Biochemist: What surface does this three-helix, 75-residue minibinder cover on its target, an NlpC/P60 family protein from uncultured Agitococcus sp.?

The target sequence: MIEKYLAKHYEWPPCWQLVADVYVNELGLCVDDYTPKTDSMRDVANAFRLALHDNKHGFAQQESANNYDVVLLGKNKKVTHCGLYYNNGVLHSLRNMVIWQPLAQITDTYGLIEYYRYDRNN

The starting binder: MTIEEILEIAAKKIENYPPELREEFLAVERTYLEKGDAGYRASDKKMEALAKKYPVEVQAAIILVAHETEVLANA

Co-folded model of the target and the binder:
Amino acid sequence: MIEKYLAKHYEWPPCWQLVADVYVNELGLCVDDYTPKTDSMRDVANAFRLALHDNKHGFAQQESANNYDVVLLGKNKKVTHCGLYYNNGVLHSLRNMVIWQPLAQITDTYGLIEYYRYDRNN
Amino acid sequence: MTIEEILEIAAKKIENYPPELREEFLAVERTYLEKGDAGYRASDKKMEALAKKYPVEVQAAIILVAHETEVLANA
């Protein structure tokens, strides 16, 4: 599954564009683009957090991750990046390059990790 | 952390790469750190252009270092 995305490059904002691409191709689901007009990755990530919080837009926050959960990443109680949980790691697009990192490496880098699961029946 | 402290961390992580790569990488990152988060997209395009000069495994490695620099700067 993830190998096809490792060769892809995404336009701004690359982290959410990856999420949307995986959802349409692997799950047959179209998710909205919550991206604000900004050059700030922190503003983008925070907009996604606000969009997904409180069971909005068909997403529900989870205590533990399943494959295809949206992962919001940050530090000091602020979200700065997003990606997808897959097989005990995070698939994310960094600087227009797609990388999968084991969850242990993600937790070493970020102090804040939030999981959001899409359920179209919400 | 100061800009110089962050750049010293990044420089250590890329110390075994070619001098041209190291110099260009640190220049791009300094510009980003000086402009802050608002300069992310401009820095991202410069970093992509730099990375494309090298094999994909080098691209992945230096892009991870750049991302870690962002995390430190925004912490």

Structural biologist: A patchwork of loops, strands and helices. The binder's third helix lies over the target's Trp12, Asp39 to Arg42, Arg95 and Asn96, while its fourth covers the target's largely hydrophobic Leu94, Met97 and Ile99. All structures and binding effects here are computed estimates that experiments would need to confirm.

Biochemist: Each step alters the parent sequence, the best binder so far. Would Ala38→Asp with Glu48→Gln make a stronger or a weaker candidate?

Structural biologist: Stronger, the model suggests, and both replacements are kept. In the third helix, Gln48 still touches target Asn96, but now hydrogen-bonds to it and reaches target His9. Asp38 only grazes the target, though the two effects cannot be separated.

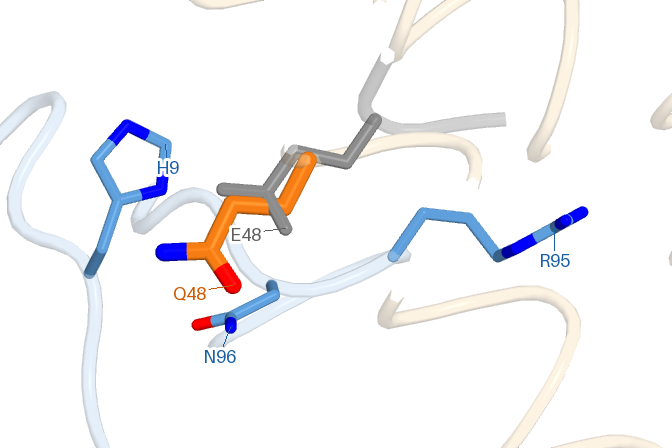
Glu48→Gln beside target His9, Arg95 and Asn96, with the old side chain gray, the new one orange and target residues blue. Throughout, dashed lines are the polar contacts of just the one model drawn; the text counts only contacts that most of the models share.

Biochemist: With Gln59→Arg, would the binder hold on more firmly?

Structural biologist: No, less firmly, by prediction. In the fourth helix, Gln59 hydrogen-bonds to target His9. Arginine keeps the contact with target Met97 but loses that bond, and binder Gln48 and Lys52 also leave His9. A neutral amide probably suits this spot better.

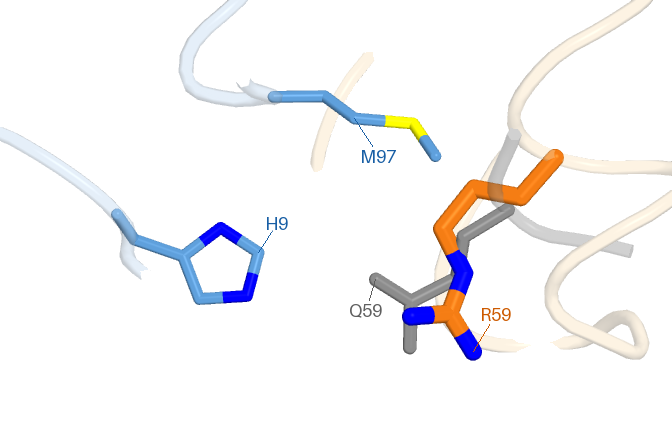
Gln59→Arg near target His9 and Met97.

Biochemist: Is Tyr40→Ser with Arg41→Val bad news for binding?

Structural biologist: Yes, predicted binding suffers, and no reliable pose emerges. Binder Tyr40 rests against target Trp12 and Met41, while Arg41 lies against Trp12 and forms a salt bridge with target Asp39. The smaller replacements presumably cover less, and valine cannot pair with a charge.

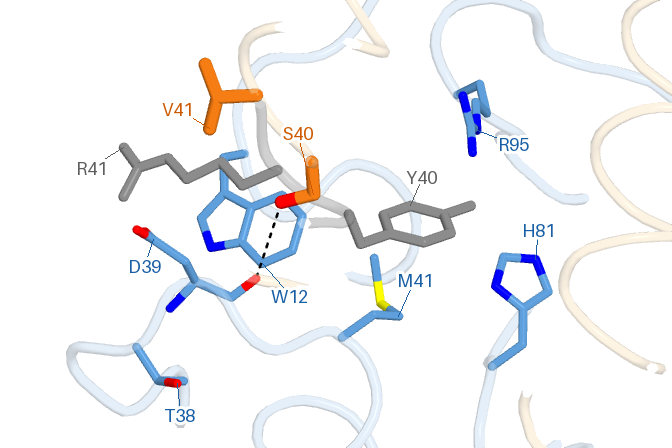
Tyr40→Ser and Arg41→Val near target Trp12, Asp39 and Met41.

Biochemist: True or false: Tyr40→Asn would boost affinity.

Structural biologist: False; predicted affinity stays level, so the parent sequence stands. Asparagine gives up target Trp12 but touches target Ser40 and Met41, hydrogen-bonding to the latter's backbone. Binder Asp37 loses its hydrogen bonds. Gains and losses seem to cancel, so the ring appears dispensable.

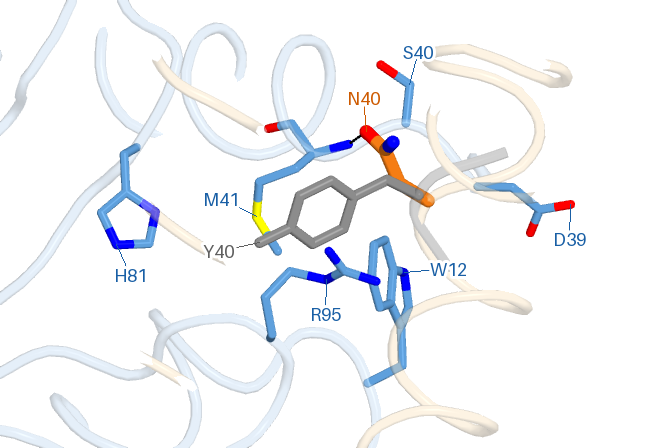
Tyr40→Asn near target Trp12, Ser40 and Met41.

Biochemist: Would Asp37→Lys with Ala75→Tyr be stronger or weaker?

Structural biologist: Weaker, the prediction says, with the binder's placement uncertain. Binder Asp37 hydrogen-bonds to target Ser40 and the backbone of target Arg42, so lysine would bring like charges together. Terminal Ala75 hardly meets the target, but its replacement could contribute too.

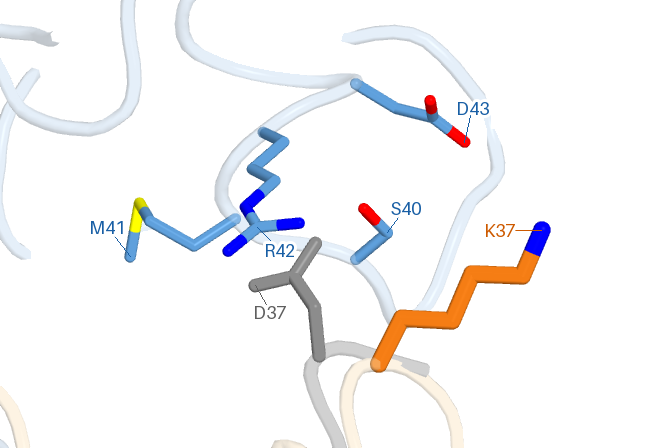
Asp37→Lys, laid onto the parent's pose, near target Ser40 and Arg42.

Biochemist: Would Ser43→Asp with Ala60→Trp give a firmer hold?

Structural biologist: No, a far looser one is predicted, without a trustworthy pose. Binder Ser43 hydrogen-bonds to target Arg95, and Ala60 just brushes target Met97. Tryptophan may be too bulky there, or aspartate may disturb the arrangement around Arg95.

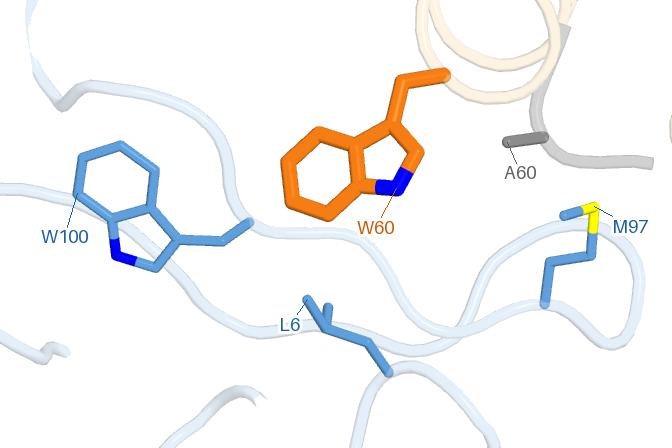
Ala60→Trp near target Leu6, Met97 and Trp100.

Biochemist: Is Asp37→Glu bad news?

Structural biologist: Yes, computed binding drops, and the pose becomes doubtful. The charge is unchanged, so perhaps in this parent sequence the extra methylene disrupts the hydrogen bonds to target Ser40 and Arg42.

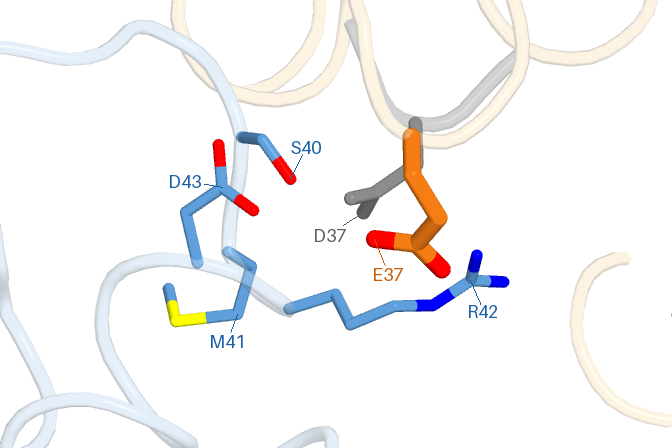
Asp37→Glu near target Ser40, Met41 and Arg42.

Biochemist: True or false: Asp37→Glu together with Asp38→Trp would raise affinity.

Structural biologist: False; predicted affinity falls, again without a dependable pose. Binder Asp38 only skims target Asp39 and Ser40, a polar edge that probably offers a large ring little. Tryptophan does not rescue the glutamate.

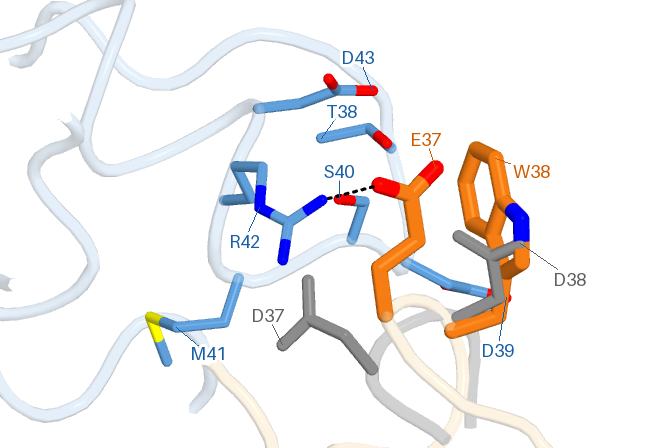
Asp37→Glu and Asp38→Trp near target Asp39, Ser40 and Arg42.

Biochemist: Would His67→Phe with Glu70→Ser make a stronger or a weaker candidate?

Structural biologist: Weaker, as modelled, and the docking is unclear. In the fourth helix, His67 leans on target Leu94 and Glu70 hydrogen-bonds to target His81. Serine is probably too short for that bond, and phenylalanine lacks histidine's polar nitrogens. Either could matter.

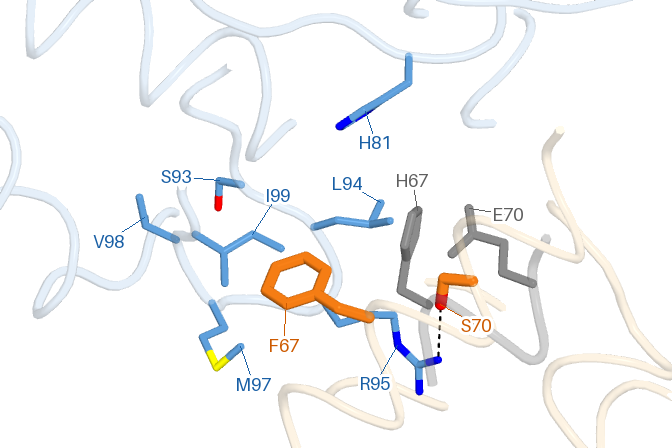
His67→Phe and Glu70→Ser near target His81, Leu94 and Arg95.

Biochemist: With Val28→Ile, Tyr32→Ile and Tyr40→Arg, would it grip more firmly?

Structural biologist: No, the expected grip weakens and the pose is unresolved. In the second helix, Val28 has no lasting target contact and Tyr32 grazes target Arg95. Arginine replacing Tyr40 would put positive charge near Arg95, though the isoleucines might also unsettle the binder's fold.

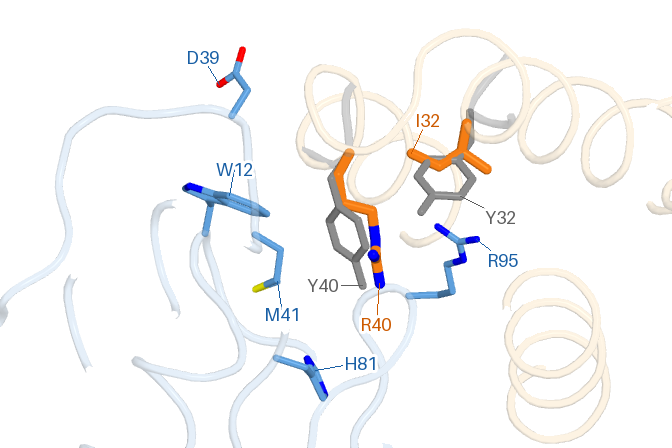
Tyr40→Arg and Tyr32→Ile near target Trp12, Met41 and Arg95.

Biochemist: Is Gln48→Glu with Gln59→Lys bad news for binding?

Structural biologist: Yes, binding is predicted to decline, with no convincing pose. Binder Gln48 hydrogen-bonds to target Asn96, and Gln59 to target His9. Lysine may repeat arginine's problem at position 59, but the pair doesn't isolate it.

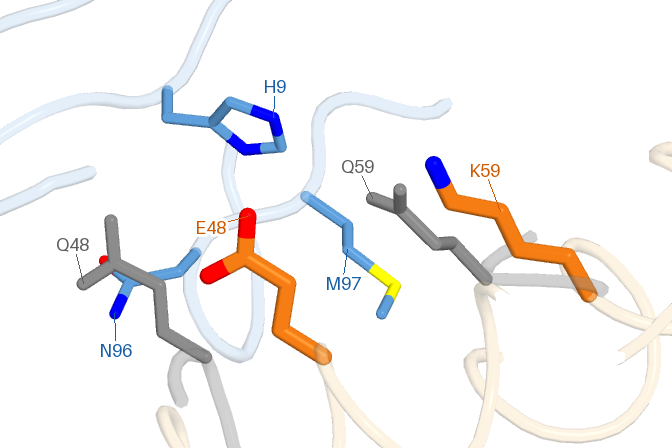
Gln48→Glu and Gln59→Lys near target His9, Asn96 and Met97.

Biochemist: True or false: Arg41→Met would boost affinity.

Structural biologist: False; computed affinity goes down and the placement is unreliable. Methionine could plausibly cover target Trp12, but cannot form arginine's salt bridge to target Asp39. That suggests the charge matters.

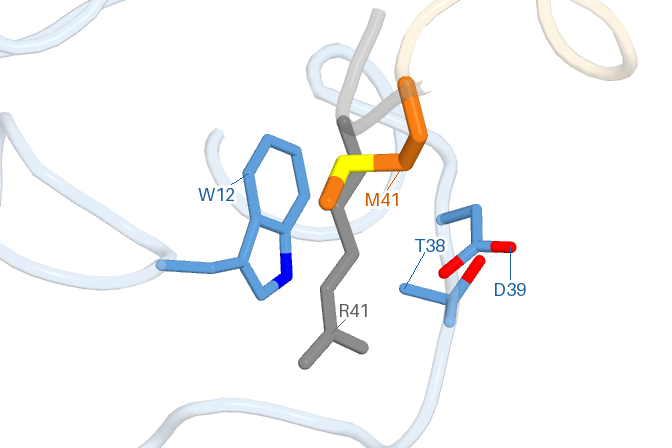
Arg41→Met near target Trp12, Thr38 and Asp39.

Biochemist: Would Asp44→Ser, Lys45→Tyr and Gln48→Glu together be stronger or weaker?

Structural biologist: Stronger, by prediction, and all three enter the parent sequence. Where Lys45 makes no steady contact, tyrosine lies against target Trp12 and hydrogen-bonds to its backbone and to target Glu11. Glu48 keeps the bond to target Asn96 and adds one to target His9. Ser44 still touches target Arg95, without aspartate's salt bridge. No single replacement can take the credit.

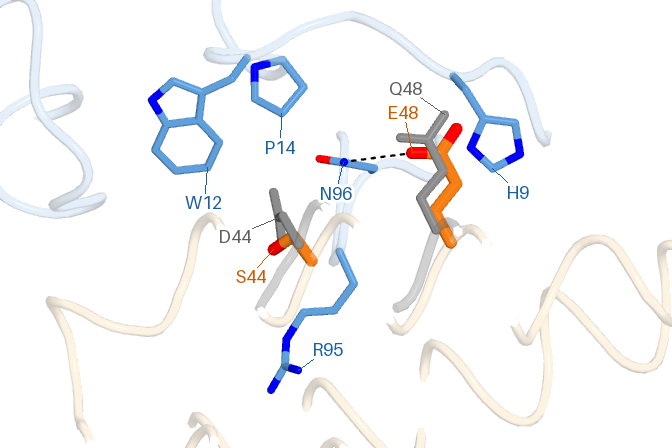
Gln48→Glu and Asp44→Ser near target His9, Trp12, Arg95 and Asn96.

Biochemist: Would Ile63→Ala make the hold firmer?

Structural biologist: Yes, firmer in the model, so it is carried forward. In the fourth helix, isoleucine touches target Leu94, Arg95, Met97 and Ile99; alanine keeps just Met97. Less bulk may let the helices settle better, since binder Tyr40 now reaches target His81 and Ser44 reaches target Asn96, although Glu48 loses its His9 bond.

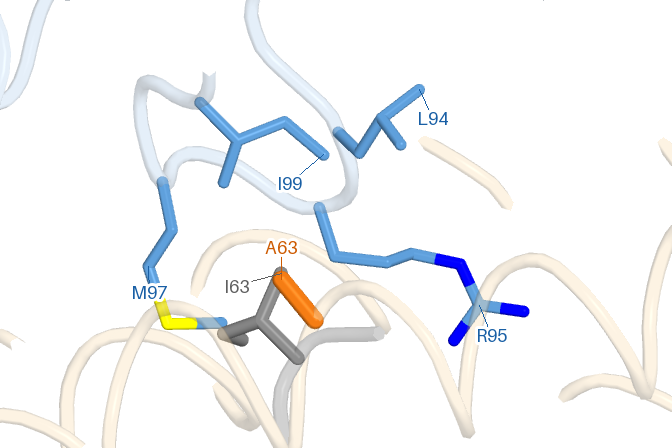
Ile63→Ala near target Leu94, Arg95, Met97 and Ile99.

Biochemist: Is Leu21→Phe with Asp37→Glu bad news?

Structural biologist: No, good news: predicted binding rises, and both stay. Glu37 retains the hydrogen bond to target Ser40 and trades the bond to target Arg42's backbone for a salt bridge with its side chain. Position 21, in the second helix, has no steady target contact either way. Glutamate loses out in the earlier parent sequence, so its value may depend on Phe21 or the intervening replacements.

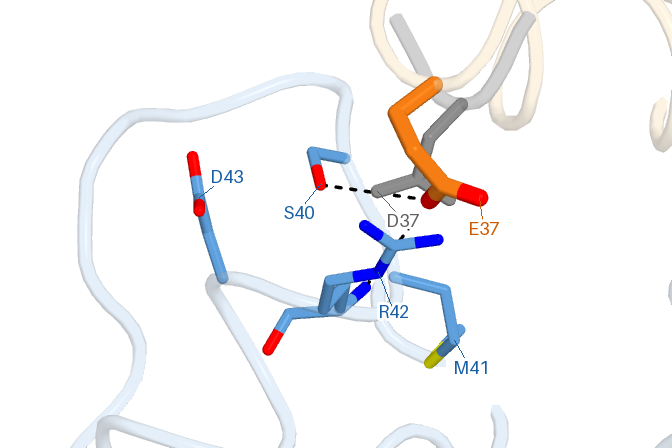
Asp37→Glu beside target Ser40, Arg42 and Asp43.

Biochemist: True or false: Glu48→Val would increase affinity.

Structural biologist: False; predicted affinity falls steeply. Valine still touches target His9 but cannot hydrogen-bond, and it leaves target Asn96. The binder shifts, Glu37 loses its salt bridge, and binder Asp38 comes close to the like-charged target Asp39.

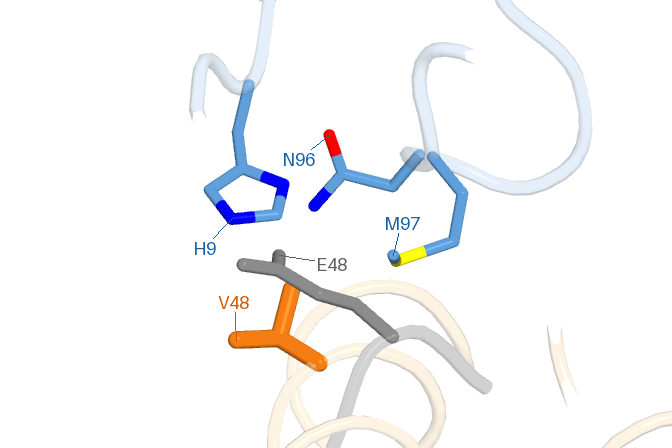
Glu48→Val near target His9, Asn96 and Met97, with the old binder laid onto the new pose.

Biochemist: Would Glu48→Arg be stronger or weaker?

Structural biologist: Much weaker, as computed. Arginine touches target His9 and Asn96, but hydrogen-bonds to the backbone of target Tyr10 instead of Asn96, and binder Glu37 again loses its salt bridge. Glutamate and glutamine can both bond to Asn96, which may help anchor this helix.

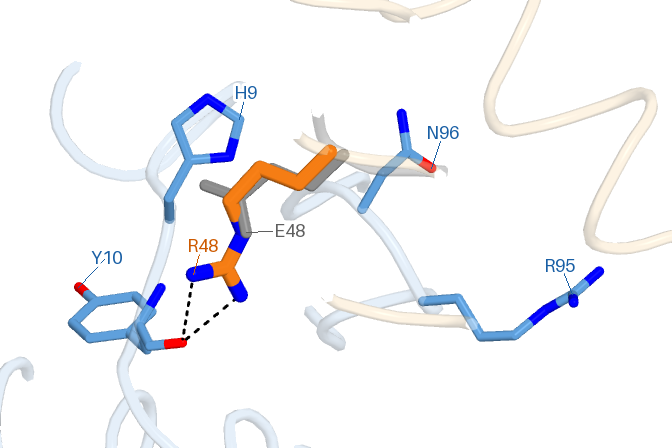
Glu48→Arg near target His9, Tyr10 and Asn96.

Biochemist: With His67→Tyr, would the binder hold more firmly?

Structural biologist: No, less firmly, the model predicts. Both rings touch target Leu94 and hydrogen-bond to target Tyr110, but tyrosine leaves target His81 to lean on Thr109 and Tyr110. Binder Gln59 and Ala60 lose contact with target Met97 and Ile99, so the larger ring may nudge the fourth helix away.

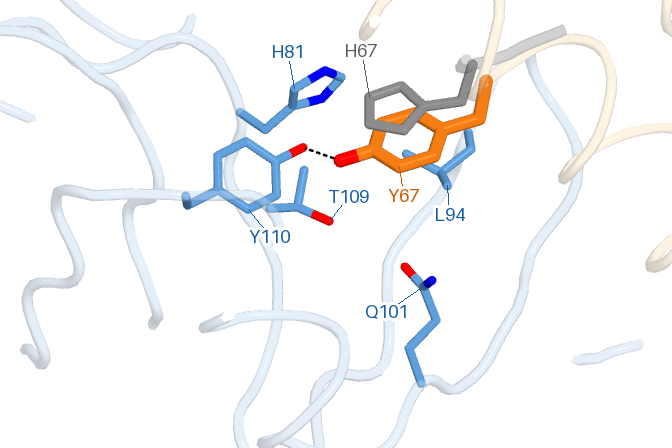
His67→Tyr near target His81, Leu94, Thr109 and Tyr110.

Biochemist: Which design is best overall?

Structural biologist: The one carrying Leu21→Phe, Asp37→Glu, Ala38→Asp, Asp44→Ser, Lys45→Tyr and Ile63→Ala, with Glu48 restored. It is predicted to bind far better than the starting design, with a confidently modelled interface.

Its sequence: MTIEEILEIAAKKIENYPPEFREEFLAVERTYLEKGEDGYRASSYKMEALAKKYPVEVQAAIALVAHETEVLANA

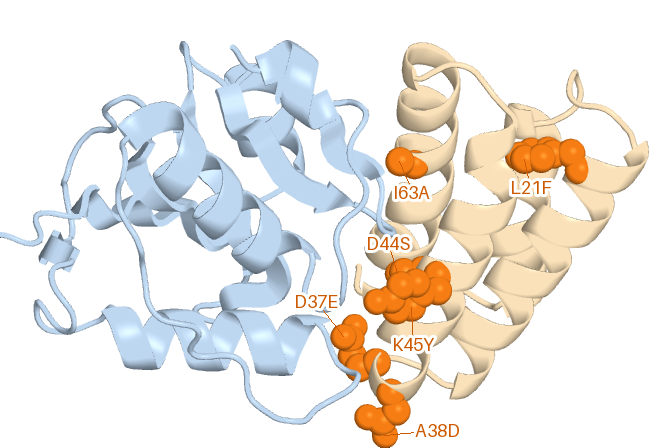
The final complex, with the target pale blue, the binder pale orange and side chains that differ from the start as orange spheres.

Biochemist: So what does this target want from a binder?

Structural biologist: Along the binder's third helix, the predictions favor matched polar partners: an acid at 37 for target Ser40 and Arg42, its best length depending on context; arginine at 41 for target Asp39 and Trp12; and glutamate or glutamine at 48 for target Asn96 and His9. The best design also has serines at 43 and 44 against target Arg95 and tyrosine at 45 against Trp12, though none is tested alone. Position 40 tolerates tyrosine or asparagine.

Along the fourth helix, they favor glutamine at 59 for target His9, little bulk at 63 and possibly 60 over target Met97 and Ile99, and histidine at 67 between target His81 and Tyr110. They disfavor positive charge at 48, 59 and probably 37, hydrophobic replacements at 41 or 48, and a larger ring at 67.